Biochemist: The starting design is a 94-residue minibinder against bacterial holo-[acyl-carrier-protein] synthase.

The target sequence is MITGIGVDIIQLRRIKNAIERWQERFISRVYTQGEINYCRRQKMEFIHFAARFAAKEATMKALGRRVGWENIEIINDERGKPSIKLSDGVRGVAMEQQAEKIFLSLSHDGAYAIAQVVTTK

The binder starts as GDFDGSYDELSEIAGDGASSPVDEIYDFVREHMSPEEGEAFFQELIEFFEDSSDGNPSQDLLVILFFLEDFVEENPDASPEDINDALREILSRI

A model of the two together, with the target as the first chain:
């Protein structure tokens, strides 16, 4: 049973400009070290940063709760499929919202990245 | 009221170094608001950070500015009151 849904869209240039302008002060506020390492290994790193920002926003919308960007980590399996990992401290909030499973889909097209998150029991 | 006084107070709270997000917020306010409206804007920020327990004002200011710049780009006719409403919404989310 679906218990939440969230969608977020962001312009890549907004994330690119923020990172270029504010560098590690912006990056460390939003992204985990694992995410930073992953994104910086990609040829088009700003697409990956933007997609993760959208995914974090979409996750919080699906949960109906603000839990902090660093507590929502996007991880990739060996084939590159993205998924959501919540920190241990946020797992209790997810259970309160009946979000036992969290599903993520990412897409991008030129200037935009979009993320959709669905939560289920 | 005293717009420069509120700037000084916020700068003290943020503990800024060589690259100051407070200076960028100041420029944003000066571009979009009168002195009286800017004073209200800065008071909202000061009160937010005085209540905050996580102690990360400098990084929070960058995220606040990120969302505010996004707002005015998408709403070019936004009034100073609209911008202050956007600030309140942004603060409720961080």
């Amino acid at each position: 049973m679906i218990t939440g849904i969230g969608v977020d869209i962001i312009q890549l240039r907004r994330i690119k400009n923020a990172i270029e302008r504010w560098q590690e002060r912006f990056i460390s506020r939003v992204y985990t070290q694992g995410e930073i390492n992953y994104c910086r290994r990609q040829k088009m790193e700003f697409i990956h940063f933007a997609a993760r920002f959208a995914a974090k926003e979409a996750t919080m919308k699906a949960l109906g709760r603000r839990v902090g960007w660093e507590n929502i980590e996007i991880i990739n399996d060996e084939r590159g499929k993205p998924s959501i990992k919540l920190s241990d401290g946020v797992r209790g909030v997810a259970m309160e919202q009946q979000a036992e499973k969290i599903f993520l889909s990412l897409s991008h097209d030129g200037a935009y990245a979009i993320a959709q998150v669905v939560t289920t029991k | 009221g005293d717009f420069d006084g509120s700037y000084d107070e916020l700068s003290e709270i943020a503990g800024d170094g060589a690259s100051s997000p407070v200076d960028e917020i100041y420029d944003f306010v000066r571009e979009h608001m009168s002195p009286e409206e800017g004073e209200a804007f800065f008071q909202e920020l000061i009160e937010f950070f005085e209540d905050s327990s996580d102690g990360n004002p400098s990084q929070d200011l960058l995220v606040i500015l990120f969302f505010l710049e996004d707002f005015v780009e998408e709403n070019p006719d936004a009034s100073p009151e609209d911008i202050n409403d956007a600030l309140r919404e942004i603060l409720s989310r961080i």

How does it sit?

Structural biologist: Every structure and binding effect here is a computed estimate, presumably sensible but not measured. The binder's fourth helix lies across a largely helical site, with Leu62, Val63, Phe66 and Phe67 covering a hydrophobic patch that includes the target's Trp22, Phe26, Phe53 and Trp69. Around it, binder carboxylates pair with target arginines. The second and fifth helices add contacts at the edges.

Biochemist: What does R93D do?

Structural biologist: It is a predicted loss. The binder's Arg93, in the fifth helix, rests against the target's Arg66. Aspartate would complement that charge but has less reach. The candidate cannot be placed reliably, so the cause is uncertain.

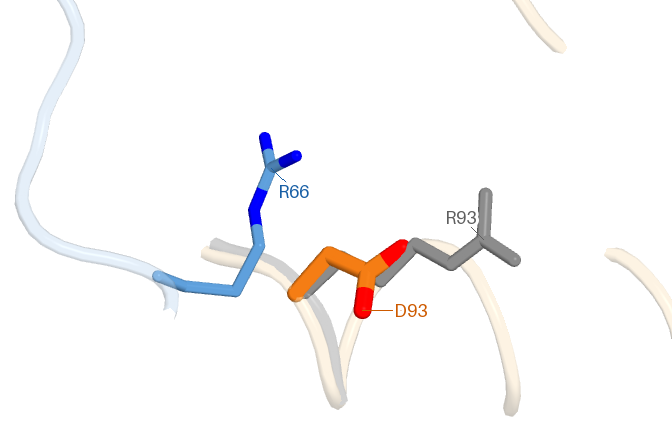
R93D near target Arg66, overlaid on the earlier pose, with the old side chain gray, the new one orange and target residues blue. Throughout, dashed lines are the polar contacts of just the one model drawn; only those that persist from model to model count as bonds in the text.

Biochemist: And E69D+R93K?

Structural biologist: The pair underperforms in silico. Both mutations keep their charge, but a shorter acid might strain the salt bridge from binder Glu69 to target Arg21, and lysine lacks the flat guanidinium of Arg93. With no dependable pose, neither can be singled out.

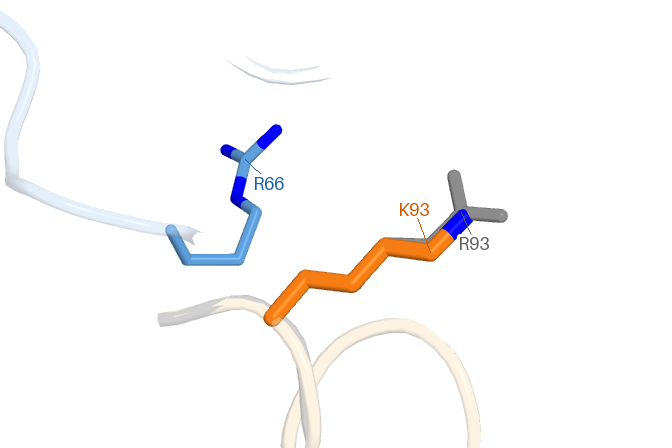
R93K near target Arg66, overlaid on the earlier pose.

Biochemist: What about L62D+E74D?

Structural biologist: That is expected to reduce affinity. The binder's Leu62 lies against target Trp22 and Arg25, while its Glu74 has no consistent partner. Putting a charge beside the tryptophan ring is the likelier cost, though the candidate's placement is unresolved.

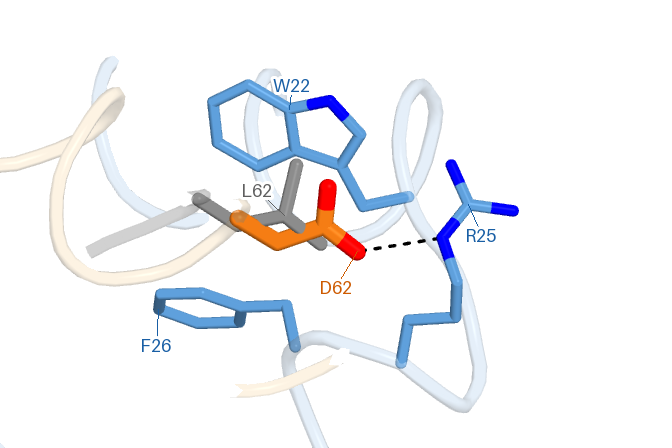
L62D with target Trp22, Arg25 and Phe26.

Biochemist: How does F66K+E69L fare?

Structural biologist: The calculation strongly disfavors it, and no convincing pose emerges. The binder's Phe66 sits at the heart of the site, among target residues including Ile15, Ala18, Trp22, Phe26 and Phe53. Lysine would bring charge into that oily pocket, and leucine cannot replace Glu69's salt bridge to target Arg21. Either could be costly.

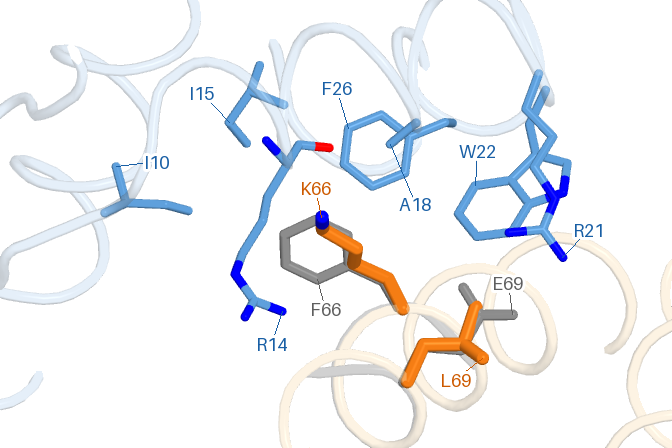
F66K+E69L overlaid on the earlier pose, with target residues including Arg21, Trp22 and Phe26.

Biochemist: What happens with P21K+E24M+Q59M+D60S?

Structural biologist: A large predicted loss. The binder gives up Glu24 and Asp60, which pair with target Arg21 and Arg29, and Gln59, which hydrogen-bonds to target Ser28 and the Arg25 backbone. Lysine also replaces a proline lying against that Arg25. The shift toward positive charge probably suits this rim poorly, but there is no reliable pose to check.

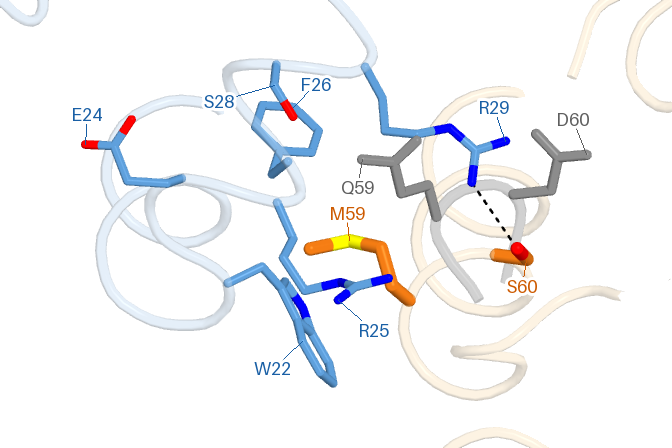
Q59M+D60S with target residues including Arg25, Ser28 and Arg29.

Biochemist: And E73Q alone?

Structural biologist: It is disfavored by the calculation. The binder's Glu73, on the fourth helix, forms salt bridges with target Arg13 and Arg14. Glutamine is similar in size but neutral, so the charge seems to matter, although the new pose is uncertain.

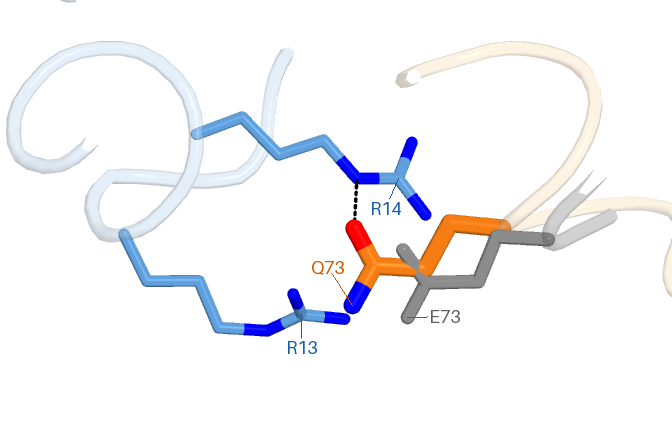
E73Q with target Arg13 and Arg14.

Biochemist: What does D70G do?

Structural biologist: It brings a large predicted gain and becomes the best design so far, replacing the starting sequence. The binder's Asp70 lay against target Arg14 and formed a salt bridge with it, whereas glycine hardly reaches it. The backbone of binder Phe66 now hydrogen-bonds to that arginine. Perhaps aspartate held Arg14 in a less useful position, but the contacts don't fully explain so large an effect.

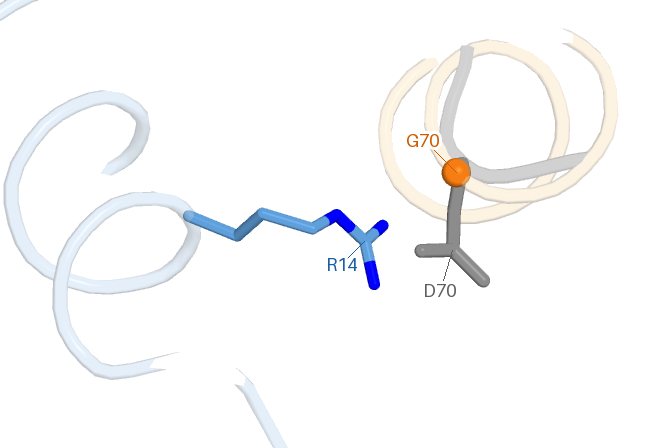
D70G with target Arg14.

Biochemist: With Gly70 in place, what about E73V?

Structural biologist: Affinity is expected to fall. Here the binder's Glu73 pairs with target Arg13, and valine makes no lasting contact. As with glutamine, the missing negative charge is a plausible cause.

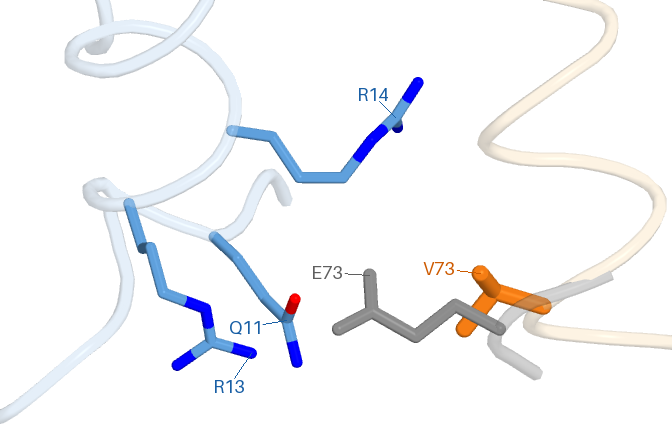
E73V with target Gln11, Arg13 and Arg14.

Biochemist: How does E24K compare?

Structural biologist: It underperforms the best design so far in silico. Lysine on the binder's second helix still leans on target Trp22, but loses glutamate's hydrogen bond to it and the salt bridge to Arg21. The binder's Gln59 and Phe66 also lose contact with target Arg25 and Trp22, respectively, suggesting that the acid helps seat its neighbors.

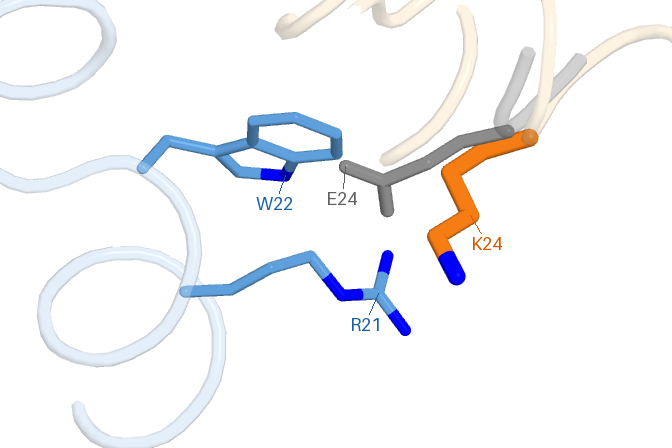
E24K with target Arg21 and Trp22.

Biochemist: And V63R+F66M?

Structural biologist: A predicted loss, and the binder shifts. Its Val63 touched target Phe26, Arg29 and Trp69; arginine keeps Trp69 and finds a salt bridge to Glu57. Methionine retains Phe66's aromatic partners but loses target Ile10, Arg14, Ile15 and Ala18. New contacts form elsewhere, including binder Asp60 with target Arg66, yet they apparently cannot make up for a less well filled pocket.

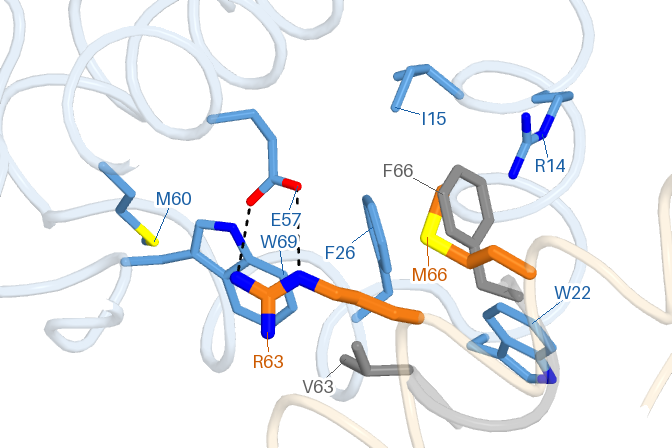
V63R+F66M with target residues including Trp22, Phe26, Glu57 and Trp69.

Biochemist: What comes of S20D+E73K+E74R+R93N?

Structural biologist: It is expected to reduce affinity sharply. Binder Lys73 loses the salt bridge to target Arg13, and Arg74 puts positive charge near target Arg14. Asn93 still touches target Arg66 but gives up the salt bridge that Arg93 makes with Glu57 in the best design so far. Asp20, like serine, only grazes target Arg25. The charge reversals look the likeliest culprits.

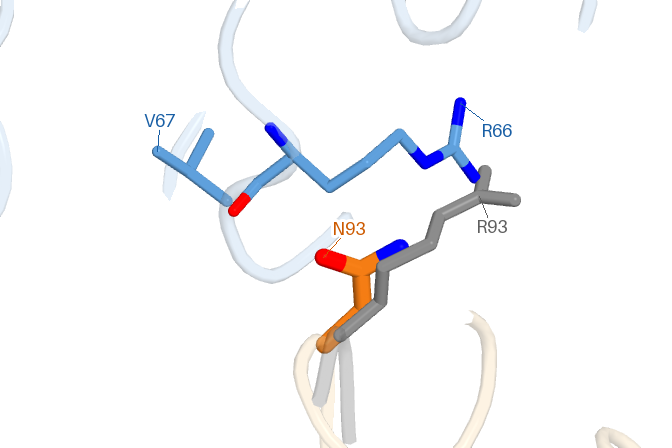
R93N near target Arg66 and Val67, with the old binder overlaid on the new pose.

Biochemist: And D60H+E73R?

Structural biologist: This is heavily disfavored by the calculation, with no trustworthy placement. The mutations remove the binder's acidic partners for target Arg29 and Arg13, and the added arginine would probably repel Arg13.

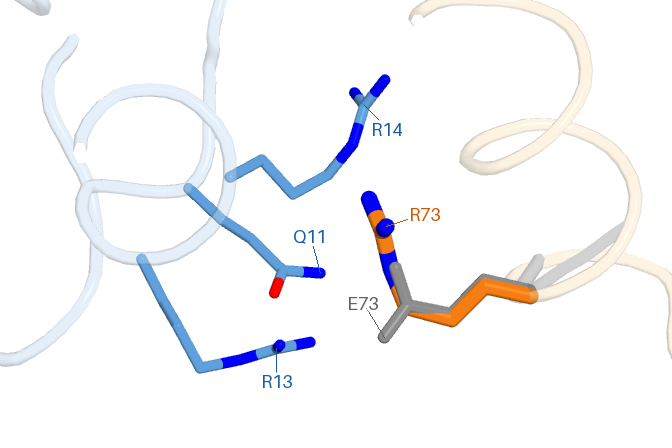
E73R near target Gln11, Arg13 and Arg14, overlaid on the earlier pose.

Biochemist: What about L62V+G70Q+E74D+I94F?

Structural biologist: It is expected to enhance affinity, and takes over as the best design so far. Val62 keeps leucine's contacts and adds target Phe26. Gln70 lies along target Arg14 and hydrogen-bonds to it, while binder Asp74 and Glu73 gain salt bridges to the same arginine. At the binder's tip, Phe94 keeps isoleucine's contact with target Trp69 and also reaches Arg29. Hydrogen bonds to target Trp22 and Ser28 are lost. Better enclosure of Arg14 and broader packing may both help, but no mutation is isolated.

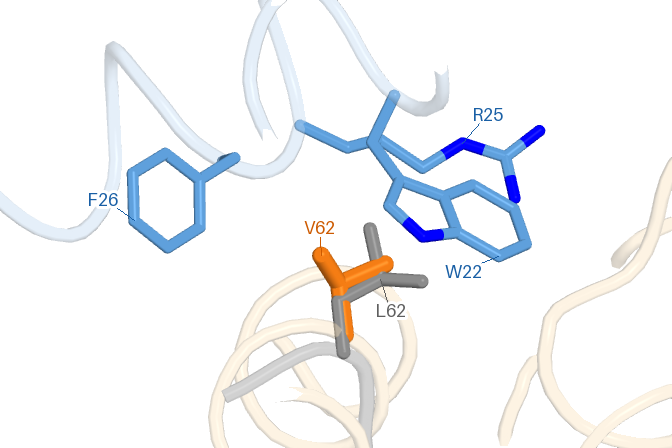
L62V with target Trp22, Arg25 and Phe26.

Biochemist: From there, what does E24Q+E73N do?

Structural biologist: The calculation disfavors it. Binder Gln24 trades a salt bridge with target Arg21 for a hydrogen bond. Asn73 loses the salt bridges to target Arg13 and Arg14, and merely brushes the latter. Neutral amides seem to be poor substitutes for these acids, despite new contacts with target Arg25.

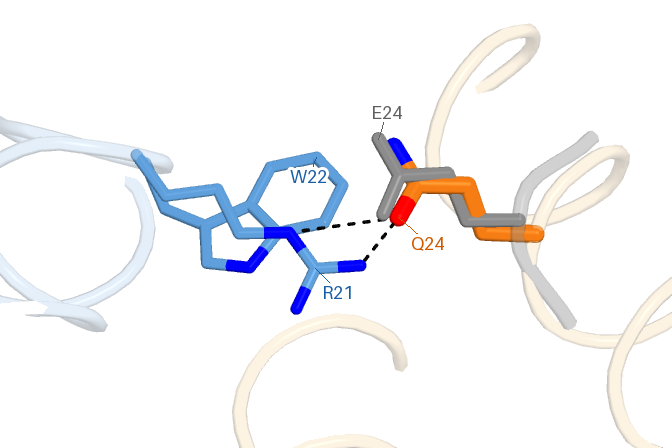
E24Q with target Arg21 and Trp22.

Biochemist: How about G1M+S19G?

Structural biologist: The prediction is essentially unchanged, so neither mutation is kept. The binder's first residue has no stable contact either way, and position 19 only skims target Trp22 before and after.

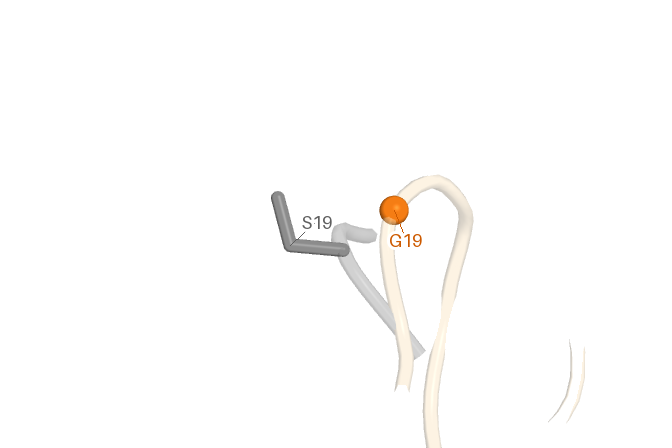
S19G, with no target residue close enough to be drawn.

Biochemist: And P21T+E37S?

Structural biologist: This candidate outperforms in silico and is now the best design so far. Binder Pro21 rested on target Trp22; threonine instead hydrogen-bonds to Arg25, as does neighboring Ser20. The binder's Glu24 and Leu65 regain a hydrogen bond and packing, respectively, with target Trp22, although some other contacts fade. Position 37, on the third helix, has no regular partner, so threonine is the likelier contributor, though the two mutations are not separated.

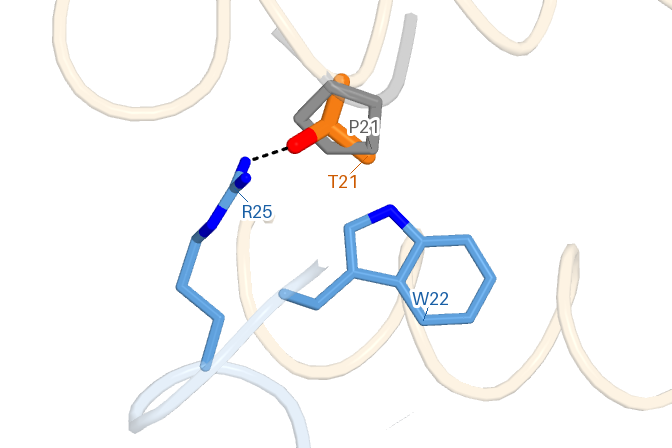
P21T with target Trp22 and Arg25.

Biochemist: What does Q59K do?

Structural biologist: It is about neutral in the calculation, and Gln59 stays. Lysine lies along target Arg25 and Arg29 as glutamine does, and adds a hydrogen bond to Ser28. That bond may be offset by having a positive charge between arginines.

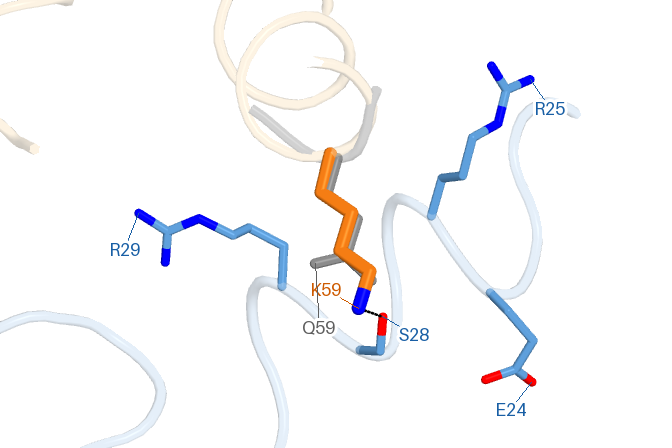
Q59K with target Glu24, Arg25, Ser28 and Arg29.

Biochemist: Which design is best overall?

Structural biologist: The one carrying P21T+E37S+L62V+D70Q+E74D+I94F relative to the start. It shows a large predicted gain over that design, with a confidently modelled interface.

Its sequence is GDFDGSYDELSEIAGDGASSTVDEIYDFVREHMSPESGEAFFQELIEFFEDSSDGNPSQDLVVILFFLEQFVEDNPDASPEDINDALREILSRF

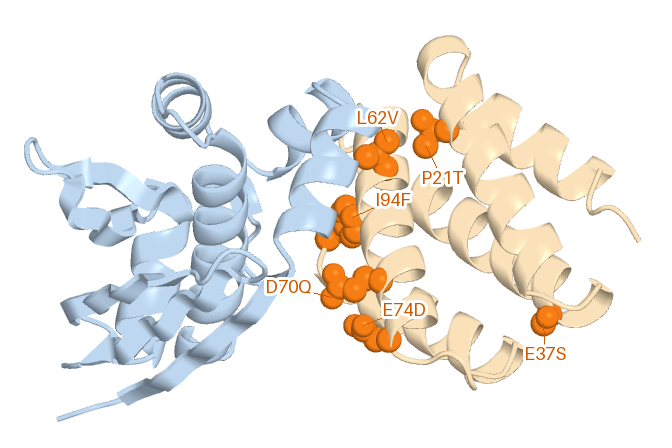
The final complex, with the target pale blue, the binder pale orange and side chains that differ from the start as orange spheres.

Biochemist: So what does this target want from a binder?

Structural biologist: The predictions favor a hydrophobic center with an acidic border. Binder Phe66 fills the pocket by target Trp22, Phe26 and Phe53, supported by Val62, Val63, Leu65 and Phe67, while Phe94 covers target Trp69. Every candidate with a charge at binder position 62, 63 or 66 fares worse, though always alongside another mutation.

Around that center, the favored design has acids at binder position 24 and 69 for target Arg21, at 60 for Arg29, and at 73 and 74 for Arg13 and Arg14. Single mutations support Glu24 and Glu73 most directly. Small hydroxyl side chains at 20 and 21 suit target Arg25, and arginine is preferred at 93.

The predictions argue against neutralizing or reversing those acids, but also against assuming that every salt bridge helps. At binder position 70, glycine is strongly favored over aspartate, and the best design carries a neutral glutamine.